# Redesigning a nanobody against high-potential iron-sulfur protein

The target is high-potential iron-sulfur protein from Pseudomonadota: MVSRRNFVKLAAVSASVPLLGQVSLSASAAEKVPADDPAALSLKYVEVASDATRTDKGGVAGADQICGNCRFYADSDTPDWGGCVLFQNRLVAKGGWCVGWVPAT

The starting nanobody, numbered sequentially along the chain: QVQLVESGGGLVQAGGSLRLSCAASGSIDFIFLTGWYRQAPGKQRELVAAINAFGYTNYADSVKGRFTISRDNAKNTVYLQMNSLKPGDTAVYYCNLAKLEGGELYEYWGQGTQVTVSS

Co-folded model of the target and the binder:
Amino acid sequence: MVSRRNFVKLAAVSASVPLLGQVSLSASAAEKVPADDPAALSLKYVEVASDATRTDKGGVAGADQICGNCRFYADSDTPDWGGCVLFQNRLVAKGGWCVGWVPAT
Amino acid sequence: QVQLVESGGGLVQAGGSLRLSCAASGSIDFIFLTGWYRQAPGKQRELVAAINAFGYTNYADSVKGRFTISRDNAKNTVYLQMNSLKPGDTAVYYCNLAKLEGGELYEYWGQGTQVTVSS
Repeated sequence: MVSRRNFVKLAAVSASVPLLGQVSLSASAAEKVPADDPAALSLKYVEVASDATRTDKGGVAGADQICGNCRFYADSDTPDWGGCVLFQNRLVAKGGWCVGWVPAT
Repeated sequence: QVQLVESGGGLVQAGGSLRLSCAASGSIDFIFLTGWYRQAPGKQRELVAAINAFGYTNYADSVKGRFTISRDNAKNTVYLQMNSLKPGDTAVYYCNLAKLEGGELYEYWGQGTQVTVSS
């Protein structure tokens, strides 16, 4: 009987393929923007607009500016969250805000 | 101020490839987001692909796996590699750039470049 160790040696090219690195997935519409996202930090994004200092812009008082009335915002299947163009269609809070805010109209 | 110049459009057979370029010039501080939109006759302008300053990308569902956006920061240029082109990809393609300067976001648009895919 041939030794079982010979079989293992023949199969030793078991591409021991530990998937140590993982490919970062592209953003999807279902993913919420993480709090530590570098783009969110750059735009000073907040999930609650009243946490930000907002100045009047485009004929809209700062206090009235939220993601929900921003040109870049689109409603999603997740209540109170929507896709934002500035975050590659990742979800932002509808009541949130960032420095990229512009009026829808 | 920033100016955007698109190039690389034209007429191509279905199944063919094109590479669009968008060169940014002028007062460039921090390019936060660049991307490509397209508008076919009688349709609304739609996002095709975008890439942010940190390398994060997204694509329209209709172009995933066929189009690739990339950026050359040394040249302030964004590219759209378009493979496996279909007649439905026929549109004017617009470059878009969002710059962050002084805590404010400024948006710029190119003039557009025509892409026509024949069967």

All structures and binding effects described here are computed, not measured.

## Step 1: F32G+L33M+L100F

Problem: What does F32G+L33M+L100F, spanning CDR1 and CDR3, do?

Solution: It scores far below the baseline, here the starting design, and yields no reliable bound model. Originally F32 lies against target A39, S42, L43 and L86, L33 against target L86, and L100 against target S42 and L43. Glycine removes a broad hydrophobic contact, but the three changes share the blame.

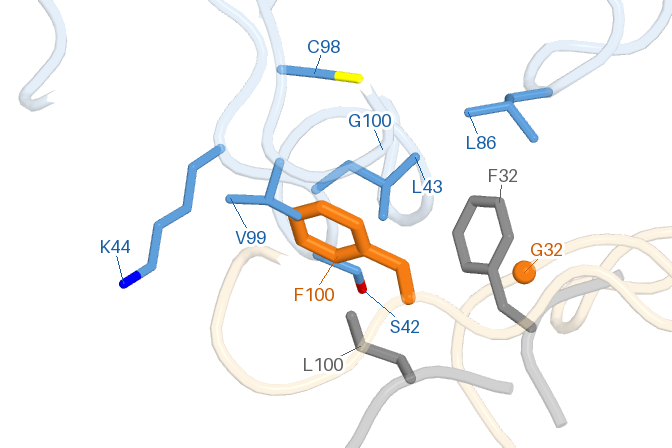
L100F and F32G overlaid on the baseline pose near target S42, L43 and L86, with old side chains gray, new ones orange and target residues blue. Throughout, dashed lines are the polar contacts of just the one model drawn; the text counts only contacts that most of the models share.

## Step 2: I31D

Problem: How does I31D in CDR1 fare?

Solution: The predicted effect is strongly negative, and the pose becomes uncertain. I31 has no lasting hold on the target, so contacts do not explain this. Aspartate may disturb the loop carrying F32 and L33.

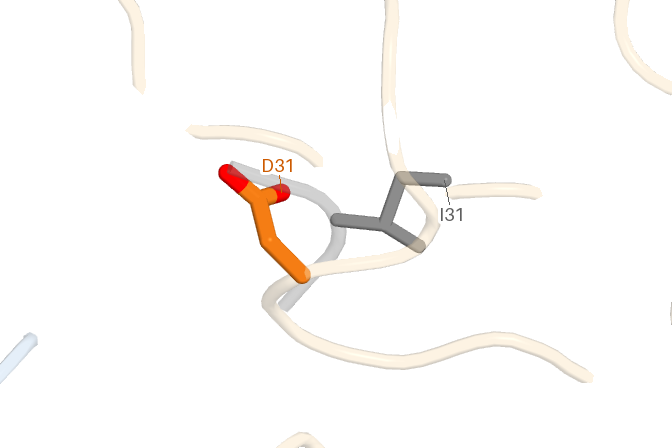
I31D overlaid on the baseline pose, with no target residue close enough to draw.

## Step 3: L33G+Y56I+L105E

Problem: What follows from L33G+Y56I+L105E, one change in each CDR?

Solution: It is predicted to weaken binding greatly, leaving no dependable pose. In the baseline, L33 and L105 both meet target L86, L105 also meets target G100, and Y56 rests on target Q88 and R90. Losing both leucines plausibly uncovers L86, though no change is isolated.

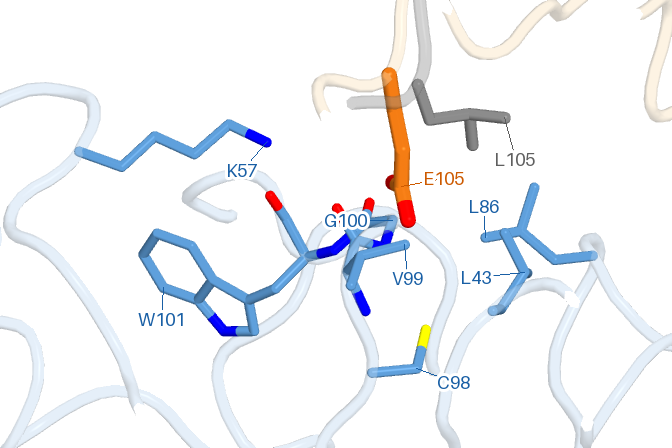
L105E overlaid on the baseline pose near target L43, L86 and G100.

## Step 4: N52Q

Problem: Does N52Q in CDR2 help or hurt?

Solution: It is expected to hurt badly. N52 sits against target Q88 and hydrogen-bonds to it, whereas the variant cannot be placed reliably. Glutamine keeps the amide but adds a carbon, suggesting that reach matters.

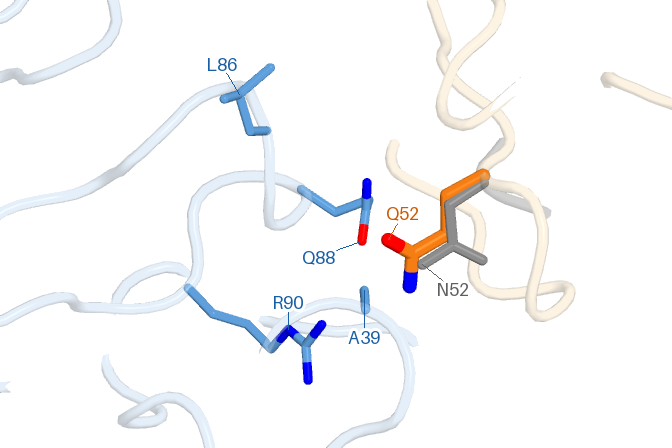
N52Q overlaid on the baseline pose near target L86, Q88 and R90.

## Step 5: N52R

Problem: What about N52R at the same position?

Solution: This scores far below the baseline, with no trustworthy pose. Arginine can donate hydrogen bonds, but like glutamine it may be too long to replace asparagine beside target Q88.

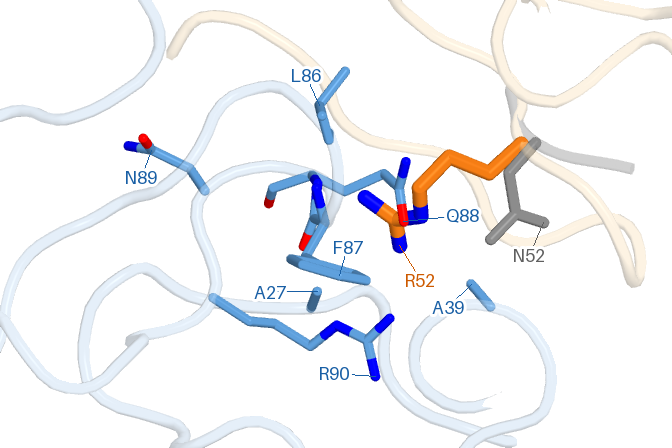
N52R overlaid on the baseline pose near target Q88, N89 and R90.

## Step 6: F30L+F54Y+L100F

Problem: How does F30L+F54Y+L100F, across all three CDRs, compare?

Solution: Its predicted effect is strongly negative, and no clear complex emerges. In the baseline, F30 grazes target S42, F54 covers target P38 and A39, and L100 meets target S42 and L43. An added hydroxyl or a bulkier ring might fit this helical surface poorly. L100F also appears in step 1, but is never tested alone.

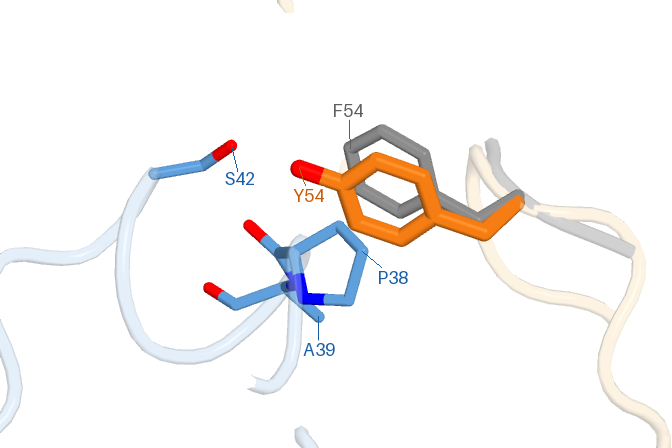
F54Y overlaid on the baseline pose near target P38, A39 and S42.

## Step 7: Y56F

Problem: What happens with Y56F in CDR2?

Solution: Binding is predicted to weaken sharply, and the placement is unreliable. Y56 lies along target Q88 and R90, and phenylalanine lacks only its hydroxyl. No hydrogen bond accounts for the loss, though these polar neighbours may prefer a polar tip.

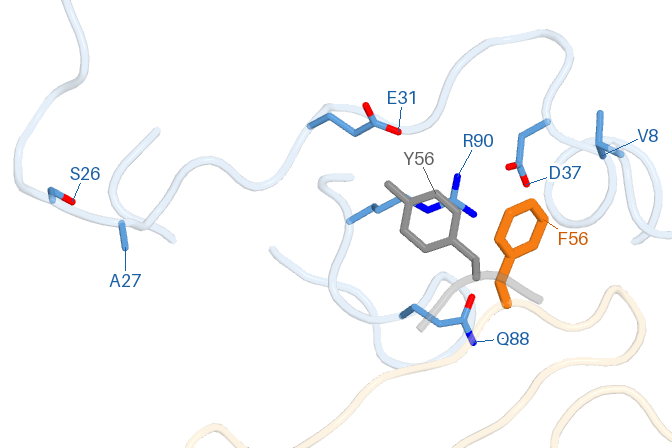
Y56F near target E31, Q88 and R90.

## Step 8: N58H

Problem: Is N58H, at the edge of CDR2, expected to help?

Solution: It is expected to hurt considerably. N58 touches target Q88, while the histidine variant finds no convincing pose. The ring may need more room than the small amide.

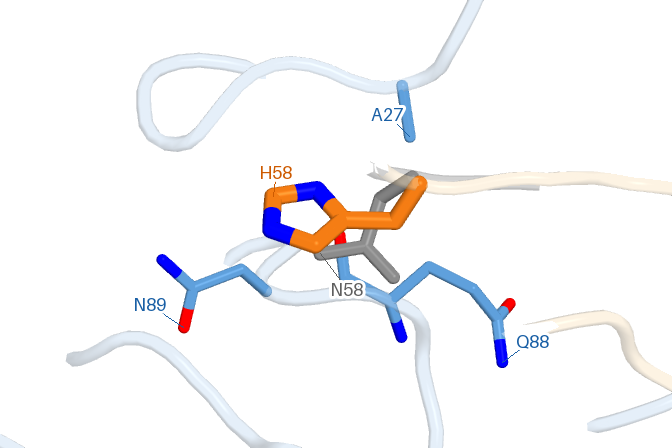
N58H overlaid on the baseline pose near target Q88 and N89.

## Step 9: F54M

Problem: Where does F54M in CDR2 leave the design?

Solution: It scores far below the baseline and has no dependable bound model. Methionine is hydrophobic but flexible, and probably cannot replace the flat face that F54 presents to target P38 and A39.

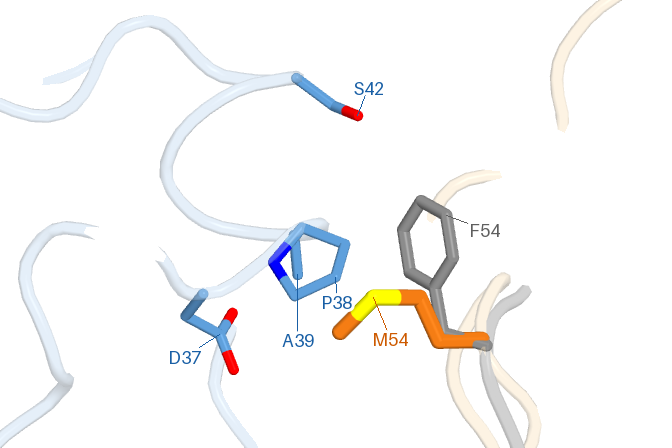
F54M overlaid on the baseline pose near target P38 and A39.

## Step 10: F30S+A53S+Y56R

Problem: What does F30S+A53S+Y56R, in CDR1 and CDR2, do?

Solution: It scores above the baseline and replaces it. R56 keeps tyrosine's contacts with target Q88 and R90 and adds a salt bridge to target E31, despite R90's nearby positive charge. S30 gives up a faint contact with target S42, and position 53 makes no steady contact before or after. The bridge is a plausible contributor, but credit belongs to the three changes together.

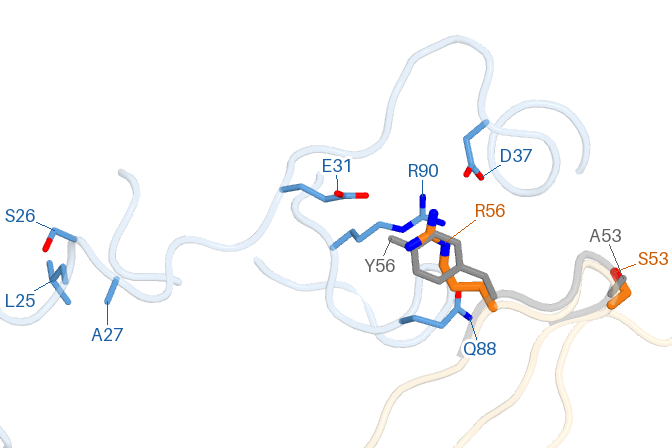
Y56R and A53S near target E31, Q88 and R90.

## Step 11: F54W

Problem: How does F54W in CDR2 fare?

Solution: It is predicted to strengthen binding and joins the baseline. Tryptophan meets the same target residues as phenylalanine, P38 and A39. Aromatic faces stack well on proline, and the broader ring likely covers more of this patch, which fits the poor result with methionine.

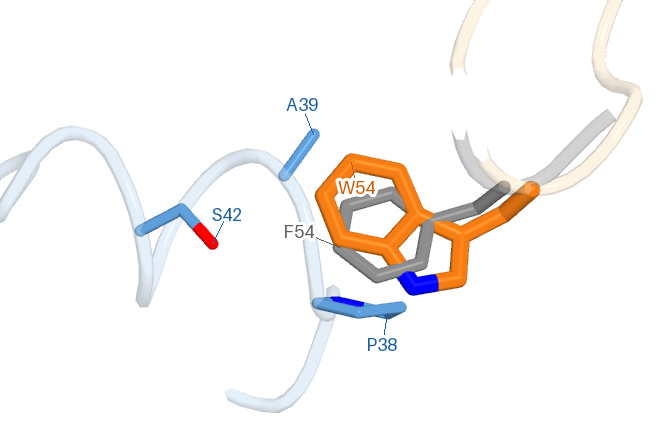
F54W near target P38, A39 and S42.

## Step 12: N58R

Problem: What is the effect of N58R in CDR2?

Solution: The predicted effect is strongly negative. R58 still touches target Q88, but N52 loses both its contact and its hydrogen bond there, and binder E107 loses its salt bridge to target R71. Binder L33 and the A50 backbone now engage Q88, and W54 reaches target S42, apparently without compensating. As with histidine, bulk may be the trouble.

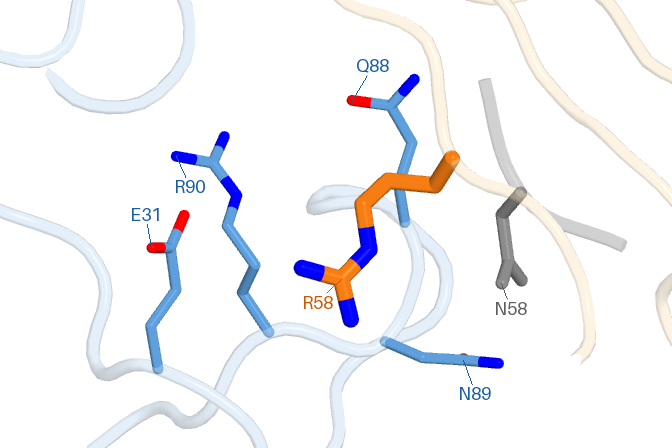
N58R near target Q88, N89 and R90.

## Step 13: L105I

Problem: Does L105I in CDR3 help or hurt?

Solution: It is expected to hurt. Isoleucine keeps leucine's contacts with target L86 and G100 and adds L43 and F72, but the binder moves. Binder L33 and the A50 backbone gain target Q88, and W54 gains target S42. Meanwhile N52 and R56 no longer lie against Q88, and E107's bridge to target R71 breaks. Extra local contacts seem not to repay these distant losses.

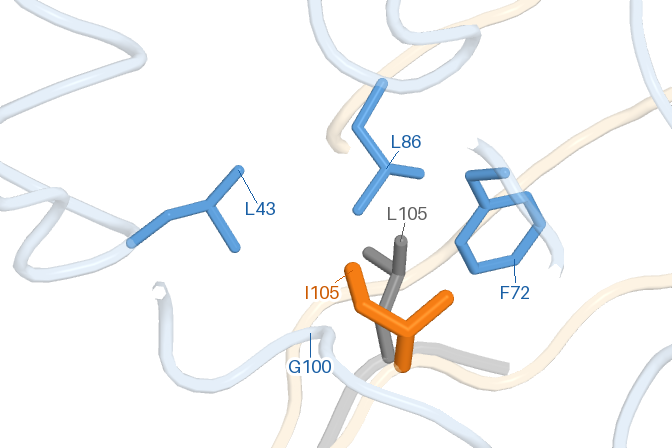
L105I near target L43, F72, L86 and G100, with the old binder overlaid on the new pose.

## Step 14: A98L

Problem: What follows from A98L in CDR3?

Solution: The variant scores above the baseline and is carried forward. Alanine has no steady target contact, whereas leucine just reaches target F72 and L86 as the pose adjusts. It may fill spare space by this hydrophobic patch or support CDR3, since such light contacts explain little by themselves.

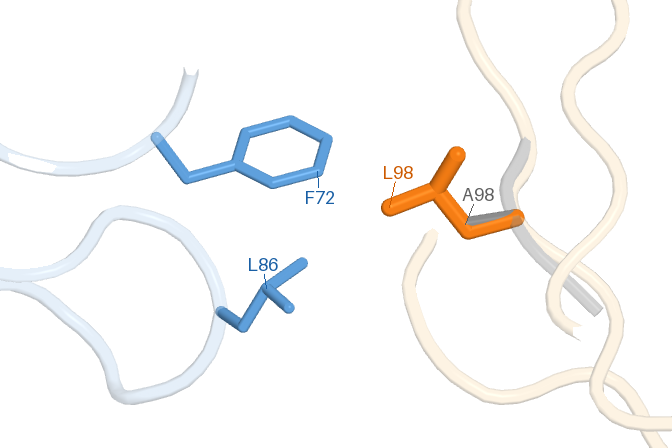
A98L near target F72 and L86, with the old binder overlaid on the new pose.

## Step 15: T57K+L105F+Y106S

Problem: How does T57K+L105F+Y106S, in CDR2 and CDR3, compare?

Solution: It is predicted to weaken binding. Binder position 57 only brushes target Q88 before and after, and 106 stays without steady contact. F105 adds target L43 to L86 and G100, but the pose moves: binder L100 leaves target S42 and L43, and L33 leaves target L86. The extra contacts of L33, A50 and W54 from step 13 recur. The larger ring may displace its neighbours, though it is not isolated here.

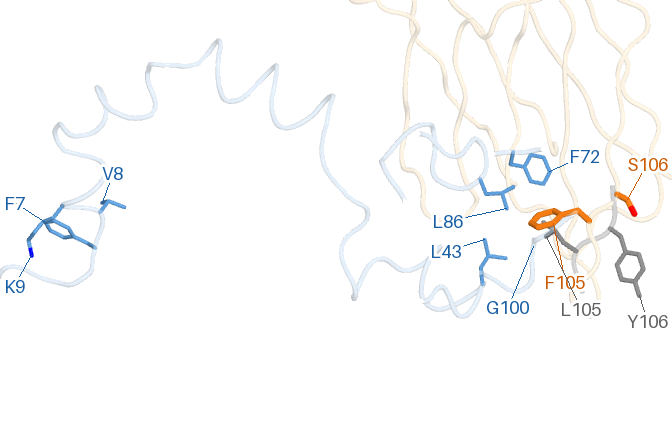
L105F and Y106S near target L43, F72, L86 and G100.

## Step 16: L33Y

Problem: What happens with L33Y in CDR1?

Solution: It scores below the baseline. L33 now touches both V85 and L86 of the target, while tyrosine keeps only V85 in an altered pose. A compact aliphatic side chain seems to fit this pair better.

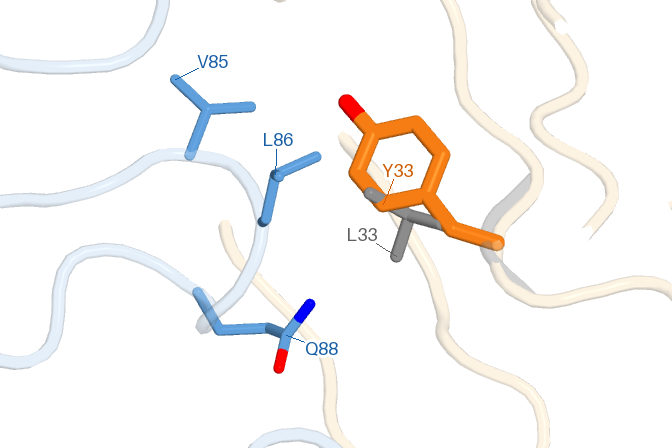
L33Y near target V85, L86 and Q88.

## Step 17: N58T

Problem: Where does N58T in CDR2 leave the design?

Solution: It scores about level with the baseline, which keeps N58. Threonine retains the contact with target Q88 despite some movement of the binder. Set beside histidine and arginine, this suggests that a small polar residue suffices.

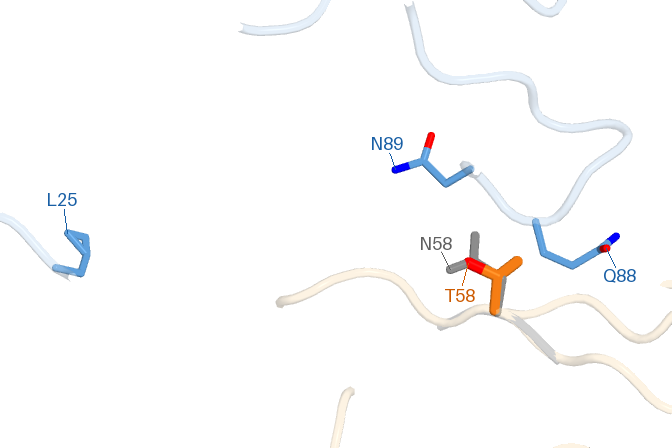
N58T near target Q88 and N89.

## Step 18: L105E

Problem: What does L105E in CDR3 do on its own?

Solution: The predicted effect is strongly negative, with no reliable pose. Leucine rests on target L86 and G100, where a charged carboxylate would probably be costly to bury. This change may also have contributed to the loss in step 3.

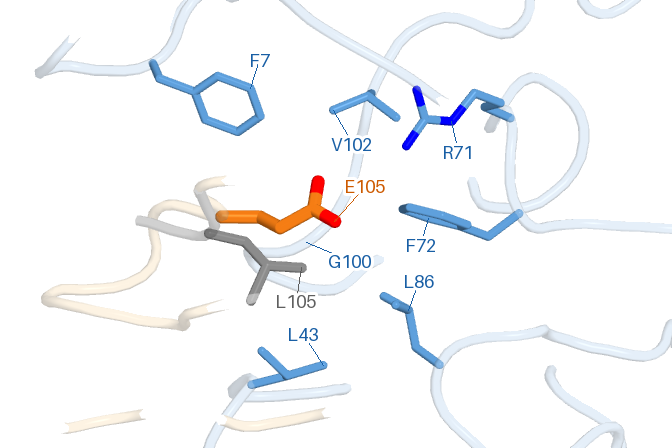
L105E overlaid on the baseline pose near target L43, F72, L86 and G100.

## Step 19: Y106R

Problem: How does Y106R in CDR3 fare?

Solution: Predicted binding is essentially unchanged, and the baseline keeps Y106. Neither side chain holds a steady target contact, which may explain the tolerance. The pose moves and binder framework residue L47 meets target V85, with no clear benefit.

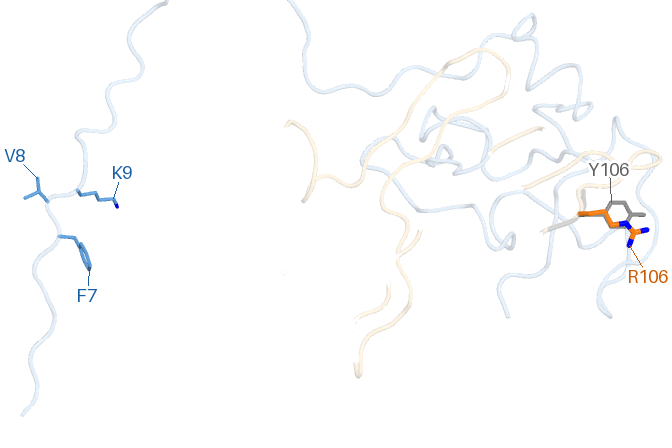
Y106R near target F7, V8 and K9.

## The resulting design: F30S+A53S+F54W+Y56R+A98L

The best design combines steps 10, 11 and 14, scores far above the start and has a confidently predicted interface.

Its sequence: QVQLVESGGGLVQAGGSLRLSCAASGSIDSIFLTGWYRQAPGKQRELVAAINSWGRTNYADSVKGRFTISRDNAKNTVYLQMNSLKPGDTAVYYCNLLKLEGGELYEYWGQGTQVTVSS

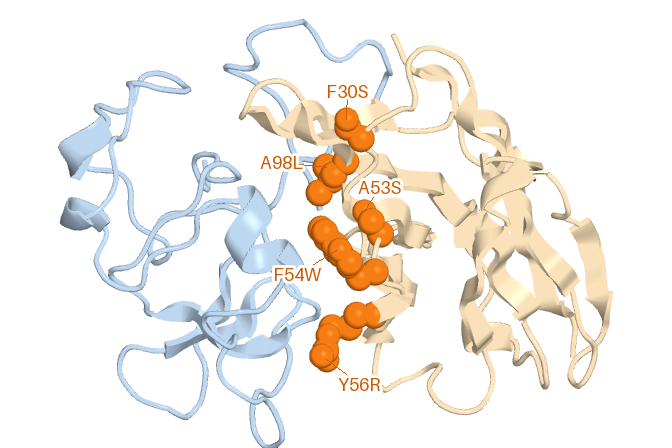
The final complex, with the target pale blue, the binder pale orange and the changed side chains as orange spheres.

## What the predictions favor

The predictions favor hydrophobic cover for target L43, V85 and L86, shared among binder F32, L33, L100 and L105. Leucine is the best tested residue at 33 and 105, and improves on alanine at 98. Over target P38 and A39, binder position 54 does best with tryptophan's broad aromatic face.

Around target Q88, they favor polar residues of the right size: asparagine at binder 52 for the hydrogen bond, and asparagine or threonine at 58. Arginine suits binder 56 as part of a combined change, although its bridge to target E31 is not among the final contacts. Binder E104 and E107 retain salt bridges to target K57 and R71.

On the binder, the predictions argue against longer side chains at 52, bulky ones at 58, tyrosine at 33, methionine at 54, phenylalanine at 56, and acidic residues at 31 or 105. They also warn against changes that gain local contacts while pulling N52 off target Q88 or E107 off target R71.